# Single-residue edits in a nanobody against a Pseudomonas viridiflava tetratricopeptide repeat protein

Target, a tetratricopeptide repeat protein from Pseudomonas viridiflava (possibly one domain of it): AQWFSKAAEQGHAKAQRQLAILYYKGNGVGANDQQAFIWASKAGAQGDAEALTLLGTLNFRGKGTPANPQNAVKLLTQAANAGDGLAFEMLGAANLHGTGIPKDVPTALRWYT

Starting nanobody and initial reference, numbered sequentially along the chain: DVQLVESGGGVVQPGGSLRLSCVASGYTSGIQLIGWYRQAPGKEREKVAHIFSEGVTVYADSAKGRFTISRDESKNTVYLQMNSLRPEDTAAYYCRAVDFDRFSQYWGQGTLVTVSS

Co-folded model of the target and the binder:
Amino acid sequence: AQWFSKAAEQGHAKAQRQLAILYYKGNGVGANDQQAFIWASKAGAQGDAEALTLLGTLNFRGKGTPANPQNAVKLLTQAANAGDGLAFEMLGAANLHGTGIPKDVPTALRWYT
Amino acid sequence: DVQLVESGGGVVQPGGSLRLSCVASGYTSGIQLIGWYRQAPGKEREKVAHIFSEGVTVYADSAKGRFTISRDESKNTVYLQMNSLRPEDTAAYYCRAVDFDRFSQYWGQGTLVTVSS
């Protein structure tokens, strides 16, 4: 955690993303949704795909930020376009459930593949 | 945490069939996507088939028409029925489960499938 903290403060996107994940899961630090949101936002602003996926997750569930399913879908679309496979799967689930986007089974299947 | 245990692998001749099982235990109520990957020696792990919690299935092109994914919720078990097996299906088959809300994915230890004449 301390090593990621130093690199994250220096602006390294991968370190910021890893720190965000640590705070989200509570691995080696106490879980802290606000800190997860802050660090995921910083890494996402630099285009880190996994950080954008985490930020989308935070927006779906209102963790560290008020719940906003529409914004979550926007963030996941950015993450998917940046190449994060989990974002594709989450968009597929959102289309199947109609969460933050109209239900659309054919589109959901396309995201997954 | 979620634990996944695969079984059902073995040696089979081309054209044969196998059914793989993946038993999930632990905190399984949050799993939204579960399915199978495979990895042949010297190759990257690739998707095979997956099923969403609401029952929708997705297949890789290599699996369509030959493999069927299904689940038994009462046993927390996901199955992969593999028919018309070919030598190129030889691989370690891994179960993967995803809990999107926990930002977590889980892998089994794998079960080996060998298709040889």

All structures and binding effects were predicted from computer models of the interface, not measured.

## 1. F103W

In the binder's CDR3, Phe103 lay against target Ile21, Tyr24, Thr53, Leu54 and Leu86, with a backbone hydrogen bond to Lys25. The tryptophan mutant was a poorer predicted binder than the reference. It could not be placed reliably on the target, possibly because the indole was too large for this mostly hydrophobic site.

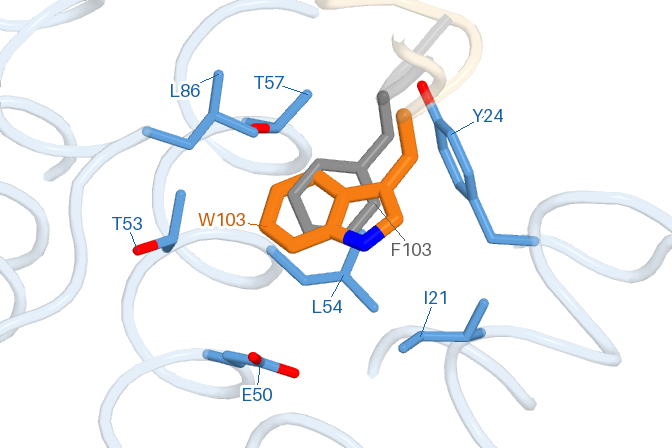
F103W near target Ile21, Tyr24, Thr53, Leu54 and Leu86, with the old side chain gray, the new one orange and target residues blue. These views use one predicted model apiece and draw its polar contacts as dashes; the description keeps to bonds found in a majority of the models.

## 2. F100L

Phe100, also in CDR3, rested on target Leu86, Glu89 and Met90. Replacing it with leucine was predicted to be damaging. No dependable binding geometry emerged, but a smaller, branched side chain may cover this surface less well than a flat ring.

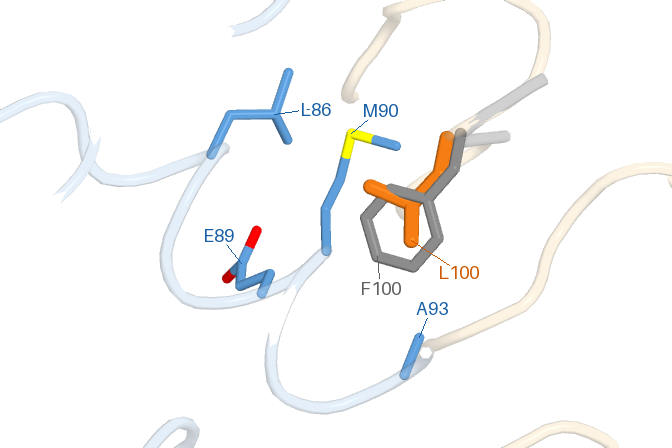
F100L beside target Leu86, Glu89, Met90 and Ala93.

## 3. V58A

The binder's CDR2 residue Val58 contacted target Tyr112. Alanine was predicted to be tolerated, ranking about level with the reference, which was kept. Ala58 still reached Tyr112, suggesting that a methyl group sufficed for this contact.

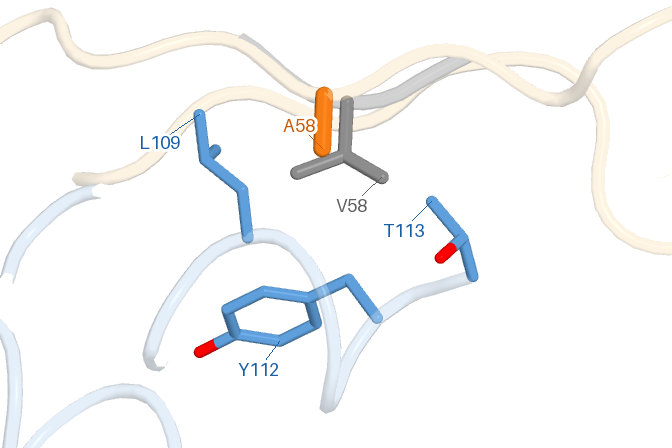
V58A with target Leu109, Tyr112 and Thr113.

## 4. S104R

Ser104 in CDR3 only grazed target Lys25. With arginine here, the mutant ranked far below the reference. Its placement was uncertain, although a long, positive side chain beside a lysine could plausibly cause both crowding and repulsion.

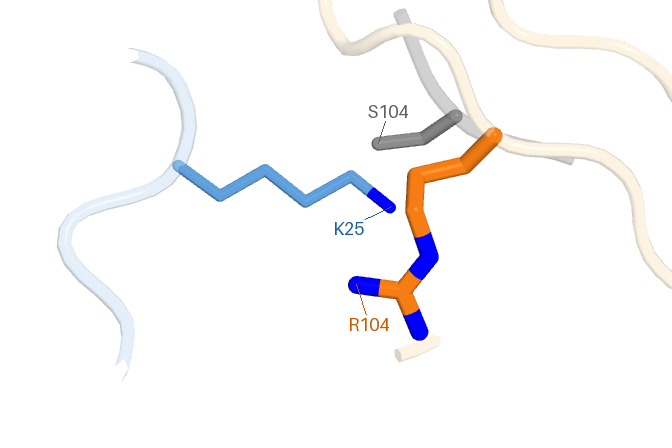
S104R next to target Lys25.

## 5. R96Y

Arg96 of the binder's CDR3 formed a salt bridge with target Glu89. The change to tyrosine was predicted to be severely damaging. The complex could not be modelled with confidence, and the likeliest cause was removal of the charge that complemented Glu89.

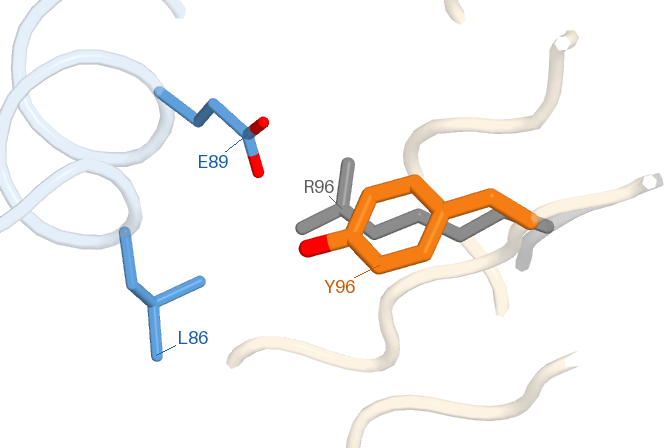
R96Y near target Leu86 and Glu89.

## 6. F103I

Isoleucine replaced binder Phe103, which had contacted target Ile21, Tyr24, Thr53, Leu54 and Leu86 and hydrogen-bonded through its backbone to Lys25. The mutant ranked about the same as the reference and was not adopted. Ile103 kept target Thr53, Leu54 and Leu86 and added Thr57, but gave up Ile21, Tyr24 and the Lys25 bond. Binder Asp101 also stopped packing against target Arg61. The site apparently accepted a compact hydrophobic group in a different arrangement more readily than the bulkier tryptophan.

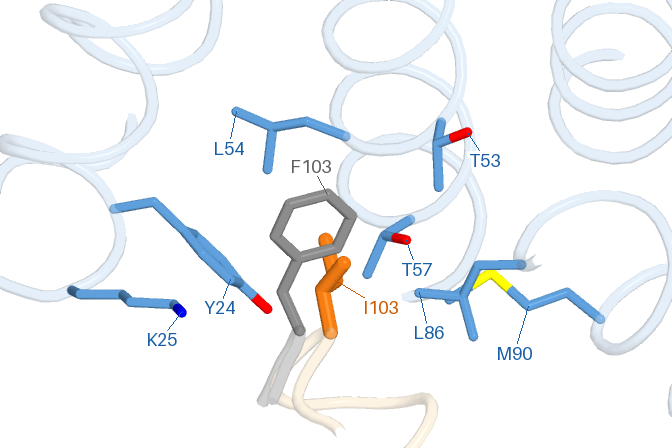
F103I among target Tyr24, Thr53, Leu54, Thr57 and Leu86.

## 7. S104Y

Binder Ser104, in marginal contact with target Lys25, was changed to tyrosine. This gave a poorer predicted binder, whose position on the target was unresolved. Since tyrosine is uncharged, size may have been the problem it shared with arginine.

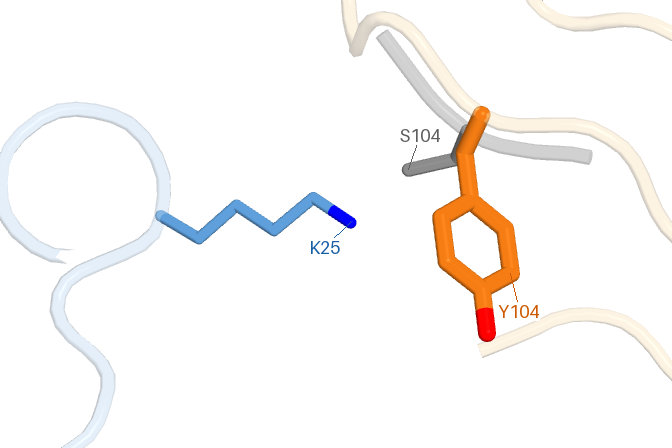
S104Y alongside target Lys25.

## 8. F100W

Tryptophan was introduced at binder Phe100, whose ring met target Leu86, Glu89 and Met90. The mutant ranked lower than the reference and yielded no trustworthy complex. Taken with the leucine result, this suggested that the site favored the size and shape of phenylalanine over hydrophobicity or aromaticity alone.

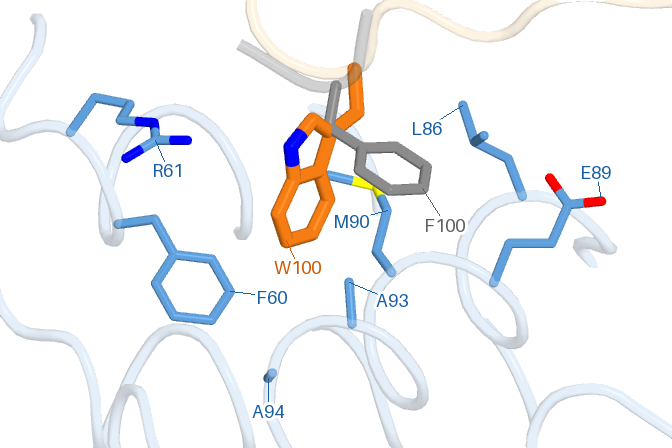
F100W with surrounding target residues, including Arg61, Leu86, Glu89, Met90 and Ala93.

## 9. T57G

Thr57 in the binder's CDR2 made only glancing contact with target Leu109. Glycine was predicted to be advantageous, and this mutant became the reference. Gly57 was just as peripheral, but nearby binder Phe52 gained a contact with target Gly92. Added backbone freedom may have let CDR2 settle differently, as the contacts of position 57 itself did not explain the gain.

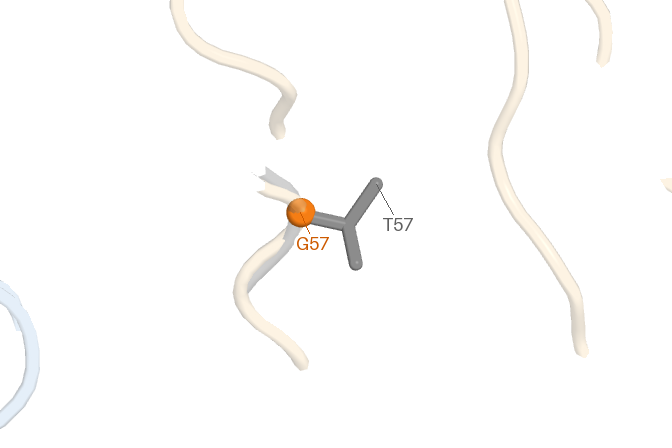
T57G, with no target residue close enough to be drawn.

## 10. V56L

In the T57G reference, CDR2 residue Val56 leaned on target Leu96. Lengthening it to leucine produced a poorer predicted binder. Leu56 retained target Leu96 and reached Leu109, and the binder's framework Lys47 gained a salt bridge with target Glu89. However, binder His50 lost both its hydrogen bond and its packing with target Tyr112. The longer side chain may have shifted CDR2 at a cost that the new contacts did not repay.

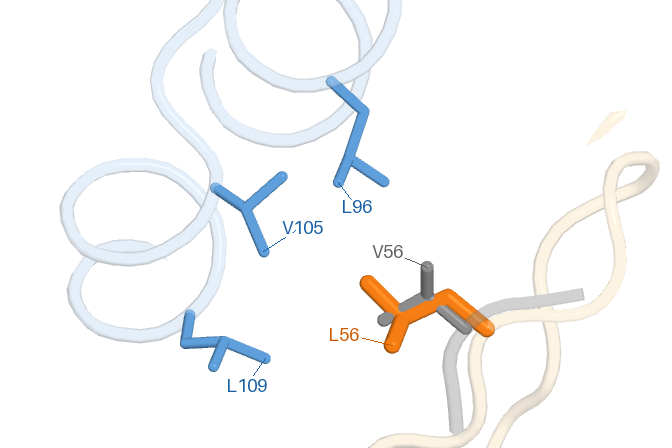
V56L facing target Leu96, Val105 and Leu109.

## 11. R102I

Arg102 in CDR3 merely brushed target Tyr24 and Lys25. The isoleucine mutant ranked far lower than the reference, and no reliable structure of its complex was obtained. Such slight contacts did not account for so large a loss, though a β-branched residue might have distorted the loop between binder Asp101 and Phe103.

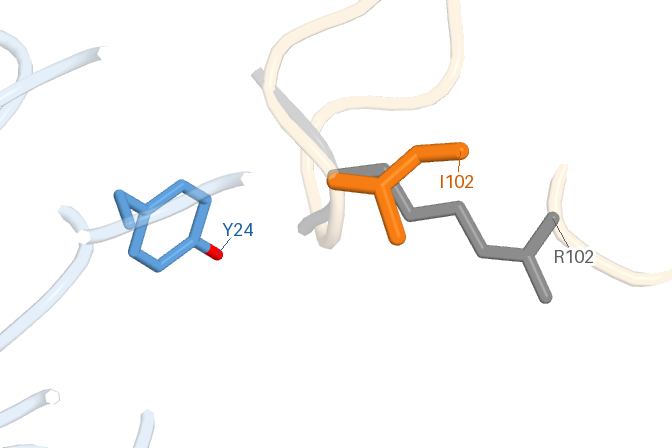
R102I near target Tyr24.

## 12. F100L

Leucine was tested at binder position 100 in the T57G reference, where Phe100 touched target Ala93 as well as Leu86, Glu89 and Met90. The edit was predicted to be strongly damaging. The binding mode was again uncertain, consistent with leucine being unable to span the surface covered by the ring.

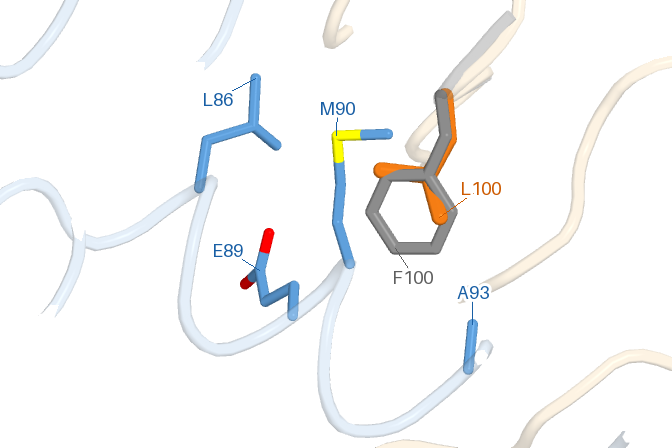
F100L in the T57G background, with target Leu86, Glu89, Met90 and Ala93.

## 13. D101N

Asp101 in CDR3 made a backbone hydrogen bond to target Tyr24 and a salt bridge with Arg61. The asparagine mutant was a better predicted binder, so T57G + D101N became the reference. Asn101 kept the Tyr24 bond and, in place of the salt bridge, packed against Arg61 and formed a backbone hydrogen bond to it. A neutral amide is cheaper to desolvate than a carboxylate, which may have helped offset the lost ion pair.

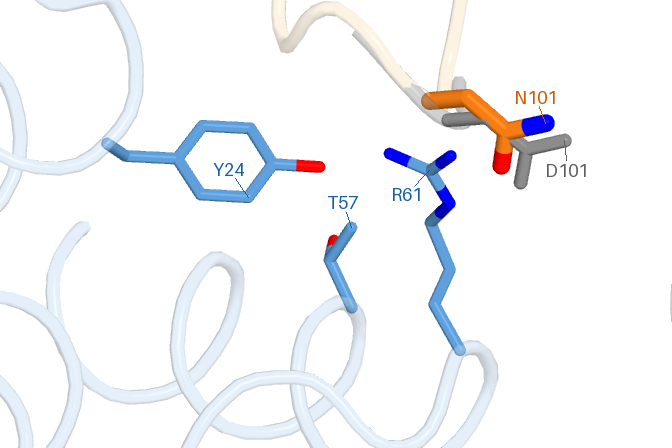
D101N with target Tyr24, Thr57 and Arg61.

## 14. F103L

Binder Phe103, still set against target Ile21, Tyr24, Thr53, Leu54 and Leu86 and backbone-bonded to Lys25, was changed to leucine. The edit was predicted to be tolerated, with no clear gain, and was not carried forward. Leu103 retained only Tyr24, Leu54 and the Lys25 bond, while binder Ser104 lost a hydrogen bond that it made to target Lys25 in this reference. As with isoleucine, a medium-sized hydrophobic side chain seemed adequate despite its smaller footprint.

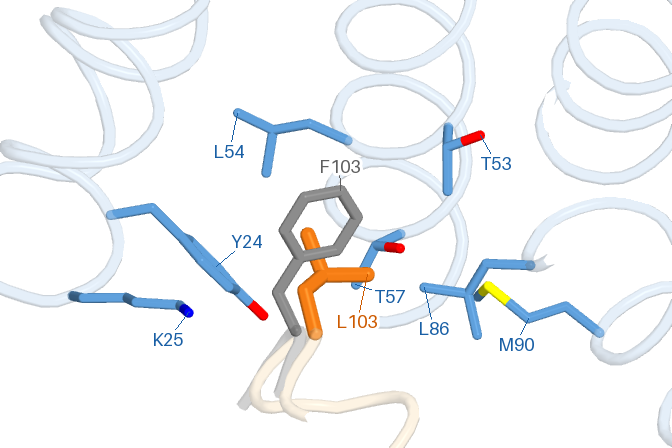
F103L among target Tyr24, Lys25, Thr53, Leu54 and Leu86.

## 15. L33K

Leu33 in the binder's CDR1 sat against target Glu89. Lysine at this position made a much poorer predicted binder. Lys33 formed a salt bridge with Glu89, and binder Phe52 gained contact with target Tyr112. However, binder Lys47 and His50 both lost their packing against Tyr112, and the His50 hydrogen bond to it disappeared. Disruption around Tyr112 probably outweighed the new ion pair, especially as binder Arg96 already offered Glu89 a partner.

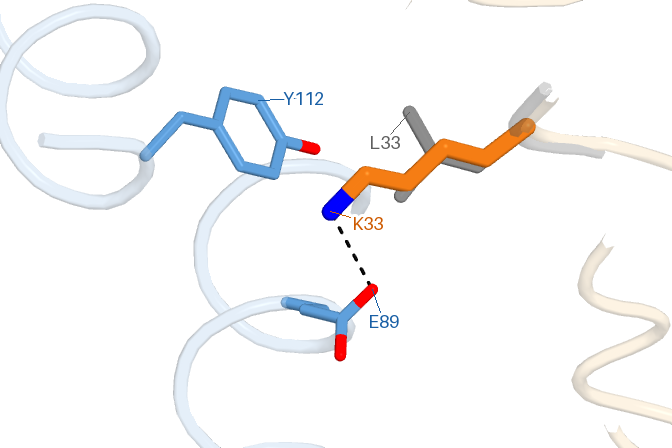
L33K with target Glu89 and Tyr112.

## 16. F100L

In the T57G + D101N reference, leucine again replaced binder Phe100, which covered target Leu86, Glu89, Met90 and Ala93. The mutant ranked far lower and could not be positioned with confidence. The preference for the phenyl ring thus appeared to persist after the neighboring residue had changed.

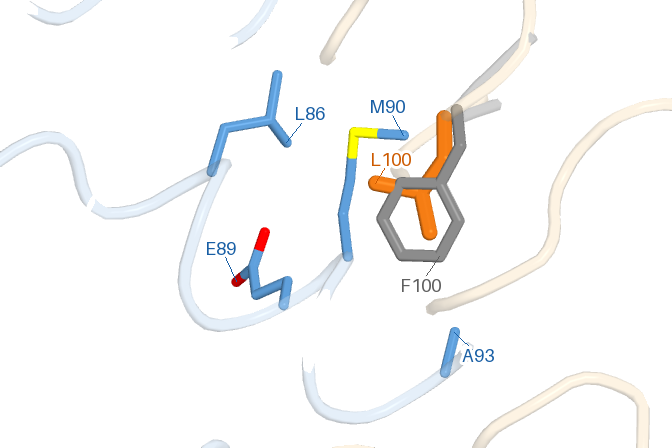
F100L in the T57G + D101N background, with target Leu86, Glu89, Met90 and Ala93.

## 17. R96N

Binder Arg96, the salt-bridge partner of target Glu89, was shortened to asparagine. A severely damaging effect was predicted, and the model gave no credible arrangement of the complex. Neither a small polar residue nor the larger tyrosine had substituted for arginine, pointing to a need for its charge and reach.

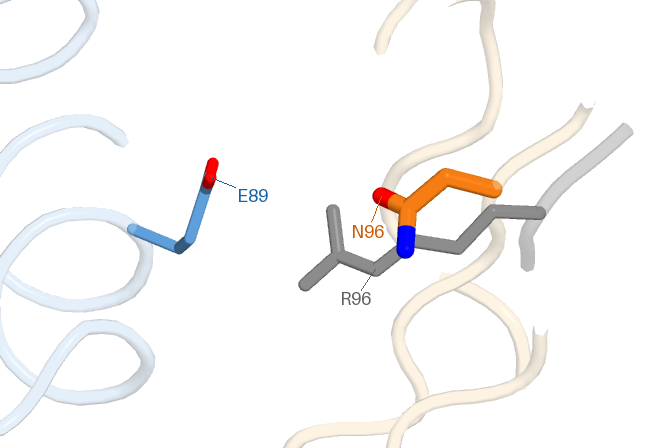
R96N opposite target Glu89.

## 18. F52Y

Phe52 in CDR2 lay across target Gly92, Ala93 and Leu96. The tyrosine mutant ranked higher and became the reference. Tyr52 preserved those contacts and added a hydrogen bond to the backbone of target Glu89, while binder Lys47 lost its hydrogen bond to the backbone of target Tyr112. The hydroxyl probably supplied a polar anchor without disturbing the fit of the ring.

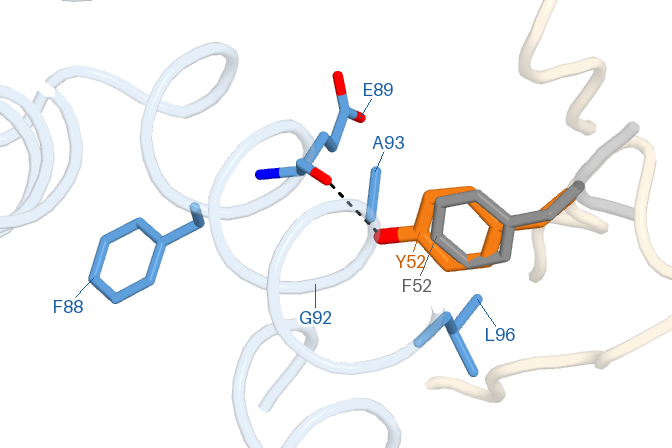
F52Y with target Phe88, Glu89, Gly92, Ala93 and Leu96.

## Final design and interface preferences

The best design overall, F52Y + T57G + D101N, was a far better predicted binder than the starting nanobody, and its interface was modelled with confidence.

Final sequence: DVQLVESGGGVVQPGGSLRLSCVASGYTSGIQLIGWYRQAPGKEREKVAHIYSEGVGVYADSAKGRFTISRDESKNTVYLQMNSLRPEDTAAYYCRAVDFNRFSQYWGQGTLVTVSS

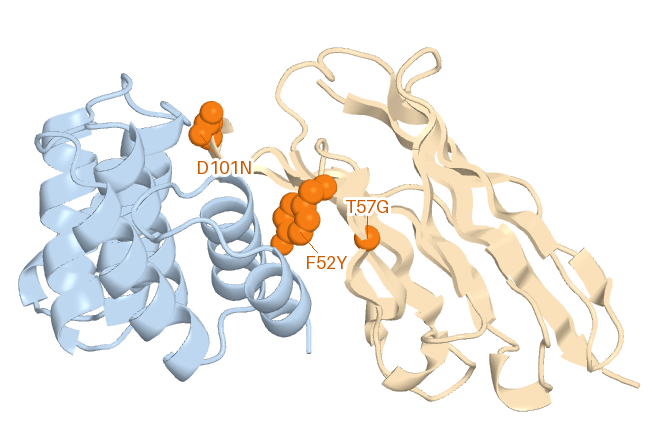
The final complex, with the target pale blue, the binder pale orange and the side chains at F52Y, T57G and D101N as orange spheres.

The predictions favored a binder that gripped the target's helices through CDR3 and CDR2. In CDR3, they favored arginine at position 96, paired with target Glu89, and phenylalanine at 100, over target Leu86, Glu89, Met90 and Ala93. Position 103 accepted phenylalanine, isoleucine or leucine in the hydrophobic site around target Leu54. Neutral asparagine was preferred to aspartate at 101, beside target Tyr24 and Arg61, and a small serine suited 104, next to target Lys25.

In CDR2, the predictions favored tyrosine at 52, lying over target Gly92, Ala93 and Leu96 and bonded to the Glu89 backbone. They also favored valine at 56 and glycine at 57, while 58 tolerated alanine. Binder Glu54 hydrogen-bonded to target His97, and Lys47 formed a salt bridge with target Glu89, though neither binder residue was varied. Keeping binder His50 against target Tyr112 appeared worthwhile, since both mutants seen to lose that contact ranked lower despite gaining a salt bridge.

The predictions disfavored replacing binder Arg96 with a neutral residue, altering the size of Phe100, and adding bulk at 56, 103 or 104. Lysine at 33 and isoleucine at 102 were also strongly disfavored, the latter even though Arg102 hardly met the target.